Designing a minibinder against a PemK-like, MazF-like toxin

The target is a PemK-like, MazF-like toxin of a type II toxin-antitoxin system from Micrococcales.

Target sequence: MTKMLRGEVWRATVSEAGPKLWVVVSHNARNRGFDSVLAVRVTTTNKNAQLPTAFEVPPNECIHGWIMCDTLTEIWEDDLVEQSAVGAVSSAVMKPLESHLLAALGY

Starting binder sequence: SFEERLDRLEEMAKKAKDIEELRTVALEYQAVLHRWAMKSPNDSEAQKKIREFKQEFFELFPERFEELEAQ

This is the structural model for those sequences.
């Protein structure tokens, strides 16, 4: 059984747009107790870089691009394209990502 | 079903005791809605229901946040 953990980057297909990269943002206590995780999408298209919900990935991470915090989505094992994570992002990504998720809610 | 999940999340929002709990419920509500929309791009009945649940989100959650912040 594939377990997705907070901070990991997974390749998954949720819609007809095809496989995308997703950063797991849900806490591991929930990840262990549920069959799904909550994740946000990574894009390499910089036209959304100025949105308050977009977060540029800093250098020296396993991925590069922009994390779109307004794309929060439930991801299930059946959505996965591969059965292993691409990698994991550091706390330098995860800390500000929490603030950007709140901005995506519009509060 | 998506509807059952969203109905349960609405009940959890009504019962939430603090802001952190309510934020968690709000995030999950949005995540379920986004998944439903992506899984149902050409289902007009589902899209209509998704719009209704989005409306309910903006009627329920801001009021609950305001109530908990006033405590």
């Amino acid at each position: 059984m594939t377990k997705m953990l907070r901070g990991e980057v997974w390749r998954a297909t949720v819609s007809e747009a095809g496989p995308k990269l997703w950063v797991v943002v849900s806490h591991n206590a929930r990840n262990r107790g549920f069959d799904s995780v909550l994740a946000v999408r990574v894009t390499t298209t910089n036209k959304n870089a100025q949105l308050p919900t977009a977060f540029e990935v800093p250098p020296n991470e396993c991925i590069h691009g922009w994390i779109m915090c307004d794309t929060l989505t439930e991801i299930w094992e059946d959505d996965l394209v591969e059965q292993s994570a691409v990698g994991a992002v550091s706390s330098a990504v995860m800390k500000p990502l929490e603030s950007h998720l709140l901005a995506a809610l519009g509060y | 079903s998506f509807e059952e999940r969203l109905d349960r999340l609405e009940e959890m929002a009504k019962k939430a005791k603090d802001i952190e709990e309510l934020r968690t419920v709000a995030l999950e509500y949005q995540a379920v809605l986004h998944r439903w929309a992506m899984k149902s791009p050409n289902d007009s009945e589902a899209q209509k229901k998704i719009r209704e649940f989005k409306q309910e989100f903006f009627e329920l959650f801001p009021e609950r946040f305001e109530e908990l912040e006033a405590q």

All structures and binding outcomes described here are computed predictions, not measurements.

1. The first variant makes two replacements in the binder, R5Y and F57I. R5, in helix 1, forms a salt bridge with target E74, while F57, in helix 3, grazes target L105. The pair has no notable effect on predicted binding. Y5 only brushes E74 and I57 only brushes target Y107, though binder A26, L27 and Q30 gain contacts with Y107. These gains may offset the lost salt bridge. The starting sequence remains the working design.

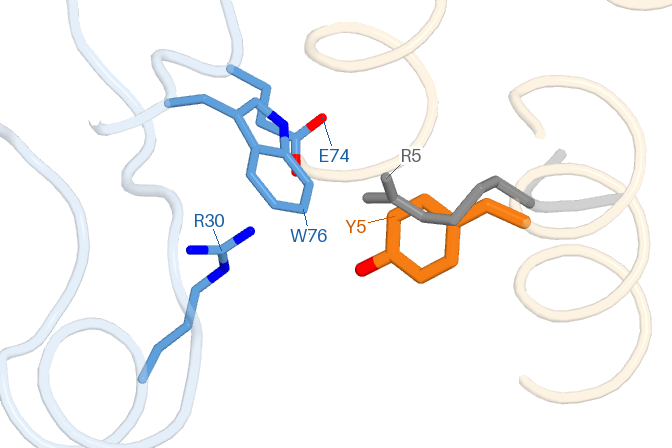
R5Y near target R30, E74 and W76, with the old side chain in gray, the new one in orange and target residues in blue. Only one of the repeated predictions is pictured each time, with dashes for its possible hydrogen bonds; the discussion ignores those that don't recur across predictions.

2. A26R and Q30M both fall in binder helix 2, where A26 lightly touches target L105 and Q30 rests against it. The predicted interface is far worse than the working design's, and the variant finds no reliable binding position. A long, charged arginine may be hard to accommodate beside that leucine, but the two replacements cannot be judged separately. Neither is kept.

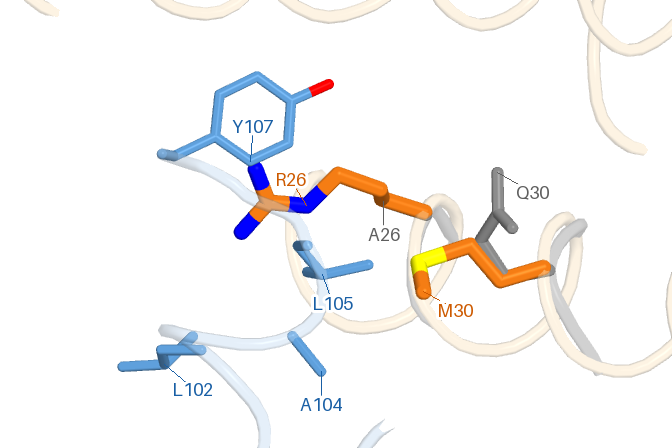
Q30M and A26R laid onto the earlier design's pose, near target L102, A104, L105 and Y107.

3. This variant combines A26T, E28K, R35L and F65M. Binder A26 grazes target L105, E28 pairs with target R30 while lying near the like-charged E74, and F65 leans on target Y107. Binder R35 hydrogen-bonds to the backbone of target E74, lies against E74 and W76, and forms a salt bridge with D79. The predicted grip is far looser than before, with no dependable placement on the target. Removing two salt bridges, and putting a positive charge opposite target R30, is a plausible cause. All four replacements are dropped.

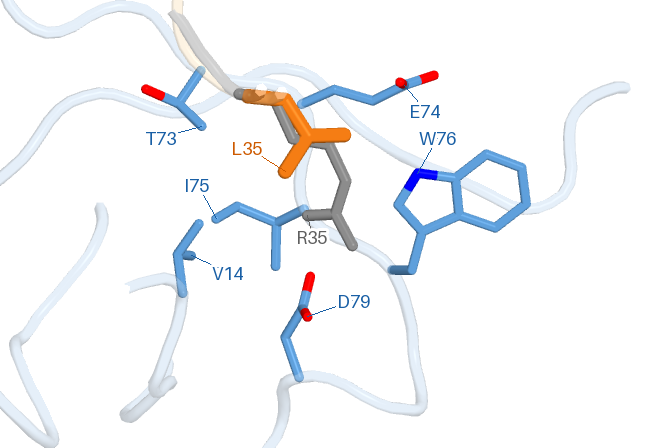
R35L laid onto the earlier design's pose, near target V14, T73, E74, I75, W76 and D79.

4. L27F changes a helix 2 residue that sits against target L72 and L105. It improves predicted binding. F27 keeps both contacts and also reaches target L101 and L102, while binder A26 settles against L105. The broader aromatic side chain probably covers this cluster of leucines more fully, burying more nonpolar surface. L27F enters the working design.

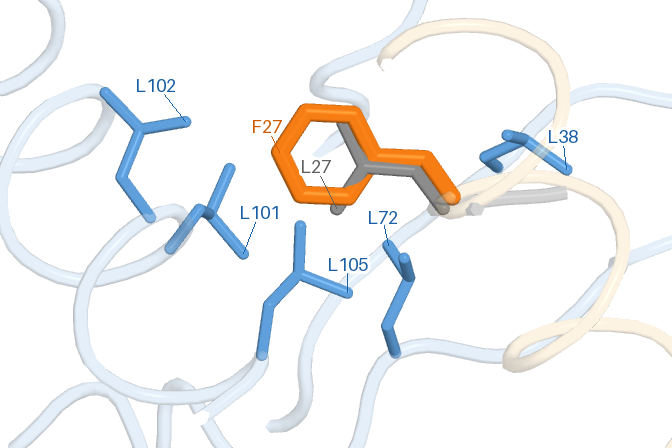
L27F among target L38, L72, L101, L102 and L105.

5. F57I and F61Y alter binder helix 3. In the working design, F57 now lies against target Y107 and F61 just reaches it. The resulting interface is predicted to be better. Both I57 and Y61 pack against Y107, and binder Q30 and H34 gain packing with target L105 and L72, respectively. Closer contact between the two tyrosines may help, although the gain belongs to the pair of replacements. Both are carried forward.

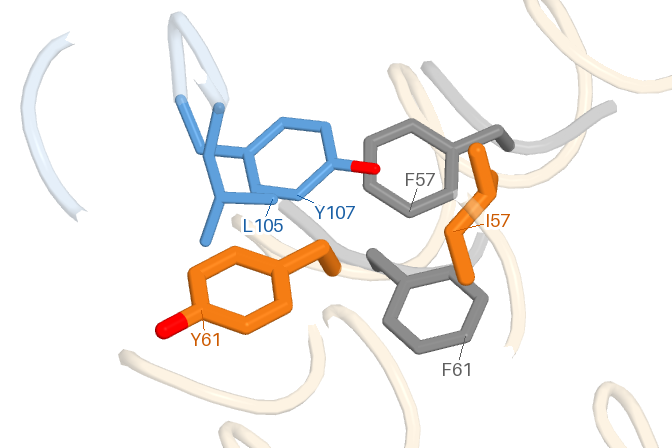
F57I and F61Y beside target L105 and Y107.

6. Y61L replaces the binder tyrosine that rests on target Y107. The modelled grip is looser than before. L61 still packs against Y107, so a simple loss of contact does not explain the result. Tyrosine's flat ring, or its hydroxyl, may suit this neighbor better than a branched aliphatic group does. Y61 stays.

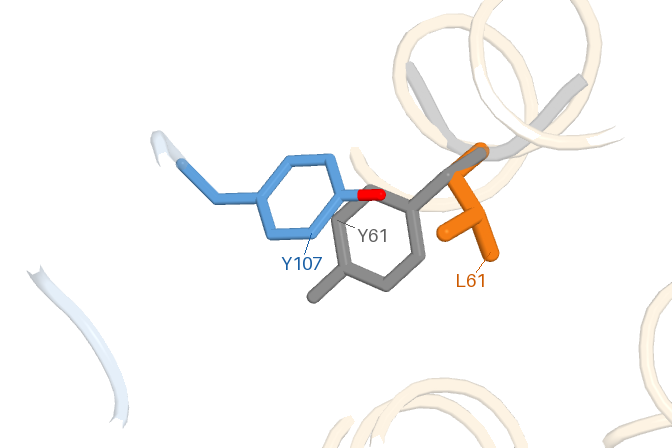
Y61L beside target Y107.

7. Next come A31S, P41E and F58L. Binder A31, in helix 2, nestles among target L38, L72, T73 and E74, with a backbone-to-backbone hydrogen bond to E74. Binder P41 lies in a loop without lasting target contact, and F58 skims target G106 and Y107. The combination greatly weakens predicted binding, leaving the binder's position uncertain. Serine brings a hydroxyl into a close, partly nonpolar site and favors helices less than alanine does, but the other replacements could also be responsible. None is kept.

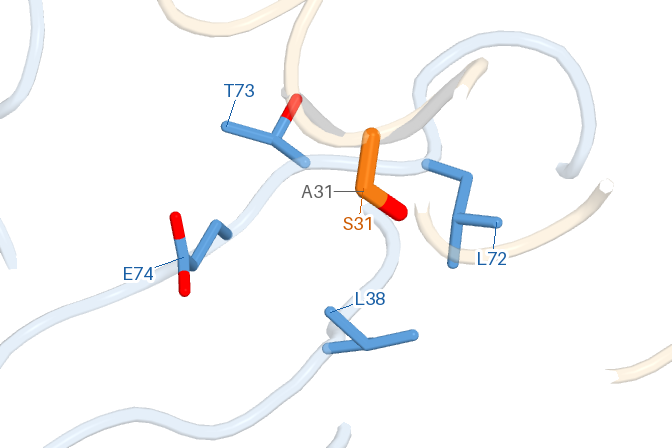
A31S laid onto the earlier design's pose, near target L38, L72, T73 and E74.

8. This variant carries A26F, F27M and Y61W. Binder A26 lightly touches target L105 and Y107, F27 spans target L72, L101, L102 and L105, and Y61 meets Y107. Its predicted interface is far poorer than the working design's. M27 retains only L72, and W61 has no consistent target contact. F26 does pack against L105, and binder K39 gains a salt bridge with target D79, but these apparently cannot make up for the lost aromatic packing. The working design is unchanged.

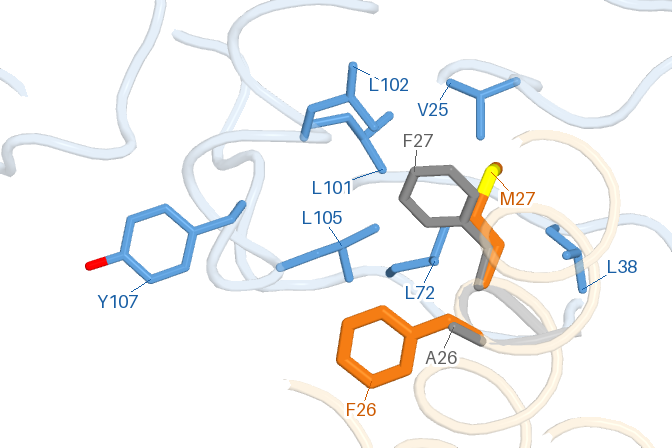
F27M and A26F near target V25, L38, L72, L101, L102, L105 and Y107.

9. T24Q, Q30H and F58K are tried together. Binder T24, in helix 2, makes no lasting contact, Q30 lies against target L105, and F58 skims target G106 and Y107. The predicted grip is tighter than before. Q24 hydrogen-bonds to target H27 and E98 and packs against H27. Binder H30 rests on L105 and Y107 and hydrogen-bonds to the latter, while K58 only brushes those two. Target E98 also gains a salt bridge with binder R23 and packing with F27, though the like-charged binder E20 comes close. Glutamine's extra reach plausibly recruits a polar patch that threonine misses, but its share of the gain is not isolated. All three join the working design.

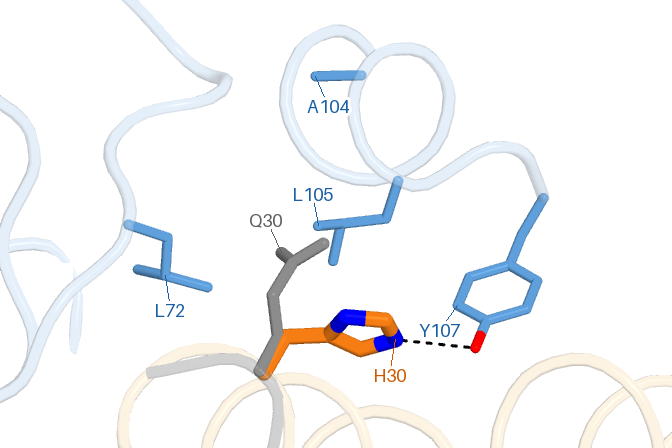
Q30H near target L72, A104, L105 and Y107.

10. The replacements here are D7K, M12Q, M38L and P62F. Binder D7 and M12, in helix 1, and P62, in helix 3, currently have no stable target contact, while M38, in helix 2, lies against target V14 and S15. The set improves predicted binding. K7 and Q12 remain out of contact, and binder L38 keeps methionine's partners. F62 now packs against target Y107, and binder K58 against G106 and Y107, although the salt bridge from binder R23 to target E98 is lost. Fuller packing around Y107 is a reasonable explanation, though changes within the binder may contribute. All four are carried forward.

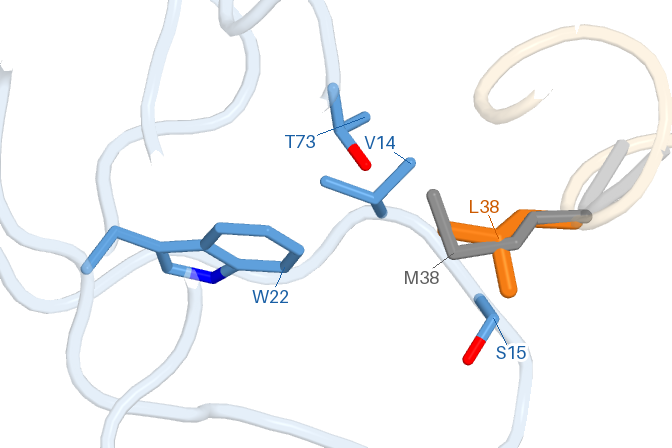
M38L near target V14, S15, W22 and T73.

11. R5K accompanies A31V. Binder R5 forms a salt bridge with target E74 near the like-charged target R30, and A31 fits against target L38, L72, T73 and E74. The interface is predicted to be far worse, and no trustworthy arrangement emerges. Lysine preserves the charge at position 5, so suspicion falls mainly on valine, whose branched side chain may crowd a site where the backbones nearly meet. Both are discarded.

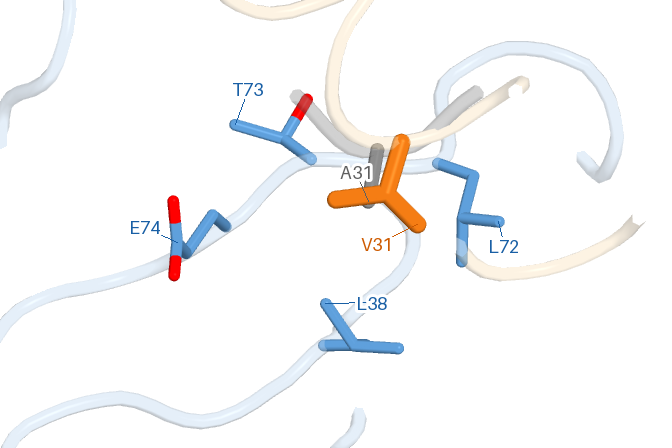
A31V near target L38, L72, T73 and E74.

12. H30V replaces the binder histidine that packs against target L105 and Y107 and hydrogen-bonds to Y107. The expected grip is about as tight as before. V30 keeps the packing without the hydrogen bond. Binder R23 regains its salt bridge with target E98 and A26 packs against Y107, while H34 loses its contacts with target T71 and its hydrogen bond to T73. The bond to Y107 seems dispensable, or else these shifts balance out. H30 is retained.

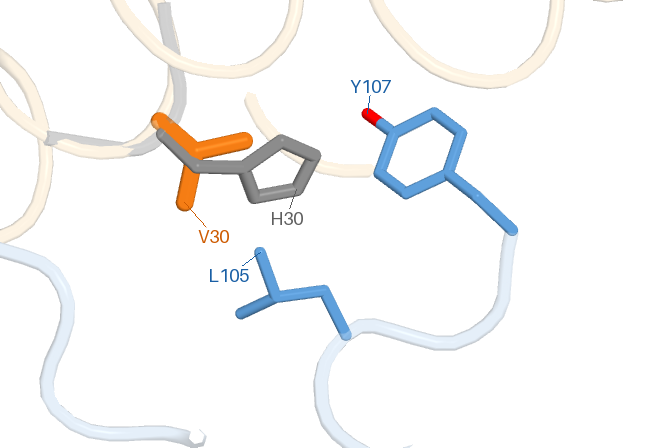
H30V beside target L105 and Y107.

13. A31L and K39Y both lie in helix 2. Binder A31 occupies its site against target L38, L72, T73 and E74, while K39 touches target V14 and hydrogen-bonds to its backbone. The pair sharply weakens predicted binding, and the binder has no convincing position. As with valine, added bulk at position 31 may push the helix away from the target, though losing the lysine could matter too. Neither is kept.

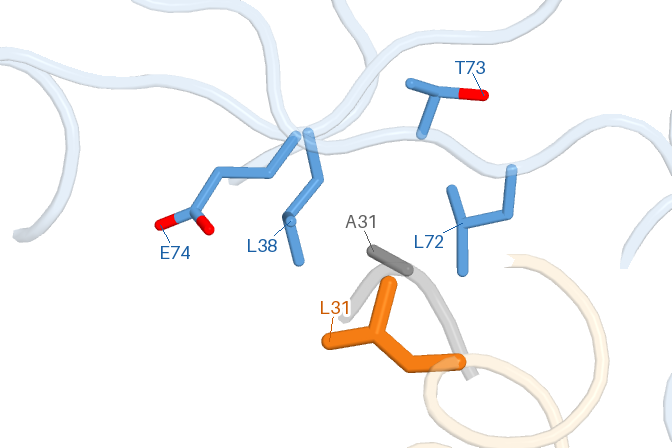
A31L near target L38, L72, T73 and E74.

14. H34N changes a helix 2 histidine that packs against target T71 and hydrogen-bonds to its backbone and to target T73. The predicted interface is about equal to the working design's. N34 bonds instead to the backbones of target D70 and L72, and binder R35 gains contact with target V14. A compact polar side chain can apparently trade one set of hydrogen bonds for another here. H34 stays.

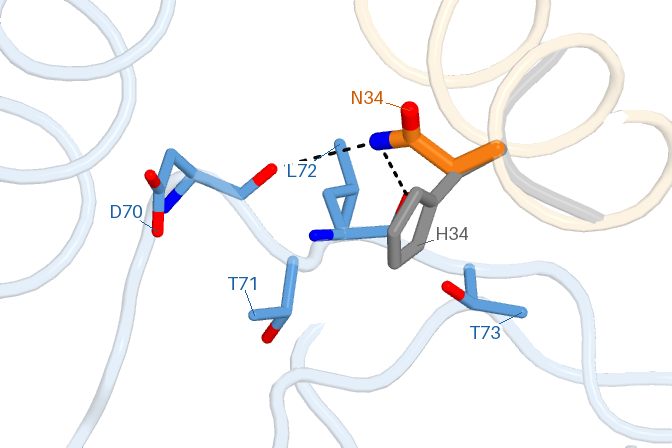
H34N near target D70, T71, L72 and T73.

15. This variant combines A31M, V32A and Y61E. Binder A31 sits tightly against target L38, L72, T73 and E74, V32 grazes E74, and Y61 lies on target Y107. The modelled grip is much looser, with no reliable placement. Methionine may overfill the alanine site, and glutamate removes the ring that the earlier Y61L variant suggests is useful. Either could contribute, and all three replacements are dropped.

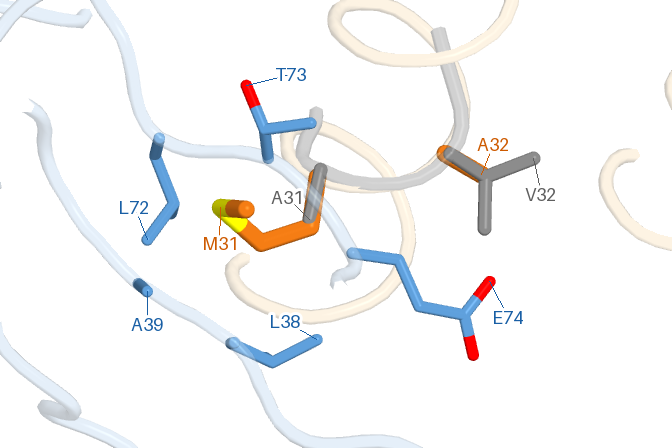
A31M and V32A laid onto the earlier design's pose, near target L38, A39, L72, T73 and E74.

16. H34K is paired with I57M. Binder H34 hydrogen-bonds to the target's T71 backbone and to T73, and I57 now only brushes target Y107. Together they greatly weaken predicted binding. K34 packs against target L72 and T73 without those hydrogen bonds, while M57 still just brushes Y107. Binder A26 gains packing with Y107, but E28 loses it with target L38 and K58 with target G106. The missing hydrogen bonds are a likely cause, although M57 could also disturb the binder's own packing. Neither is adopted.

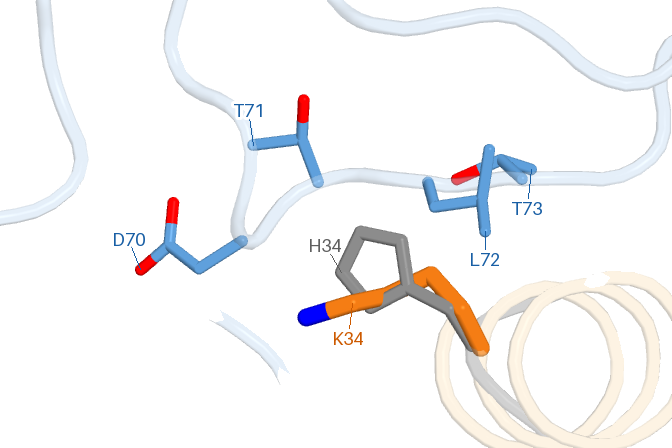
H34K near target D70, T71, L72 and T73.

17. A26R is combined with H34Q. Binder A26 lightly touches target Y107, and H34 bonds to target T71 and T73. The predicted interface is far worse than the working design's, and the binder's position is unresolved. Glutamine may be too long to reproduce the bonds of histidine or asparagine. However, A26R also appears in variant 2, which fares similarly, so the arginine is an equally good suspect. Both are dropped.

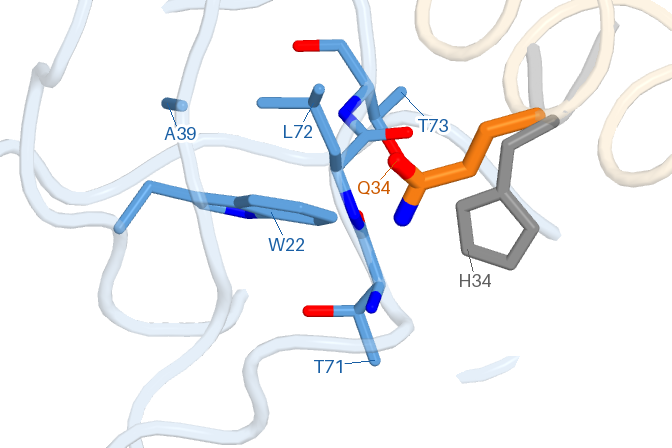
H34Q laid onto the earlier design's pose, near target W22, A39, T71, L72 and T73.

The best design overall is variant 10, which carries D7K, M12Q, T24Q, L27F, Q30H, M38L, F57I, F58K, F61Y and P62F. Its interface is modelled with confidence, and it is predicted to bind far better than the starting design.

Final binder sequence: SFEERLKRLEEQAKKAKDIEELRQVAFEYHAVLHRWALKSPNDSEAQKKIREFKQEIKELYFERFEELEAQ

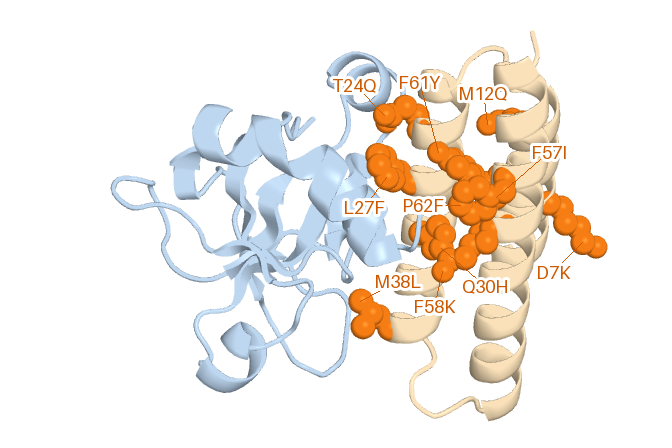
The final complex, with the target in pale blue, the binder in pale orange and side chains that differ from the start as orange spheres.

The predictions favor an interface built around binder helix 2. Position 27 is best served by phenylalanine, which spans target L72, L101, L102 and L105. Alanine is favored at binder position 31, close against target L38 and L72 to E74, and at position 26. Every variant replacing either alanine fares far worse, although each also carries other replacements. Binder position 34 suits a compact hydrogen-bonding residue, histidine or asparagine, while position 30 accepts histidine or valine against target L105 and Y107.

Around this core, the favored design has Q24 reaching target H27 and E98, E28 paired with target R30, R35 paired with target D79, and L38 and K39 against target V14. From helix 3, binder K58, Y61 and F62 gather around target Y107, with tyrosine preferred to leucine at 61. The predictions argue against losing the rings at binder positions 27 and 61 and, less directly, against enlarging the two alanines, placing a long side chain at 34 or removing the salt bridges of E28 and R35.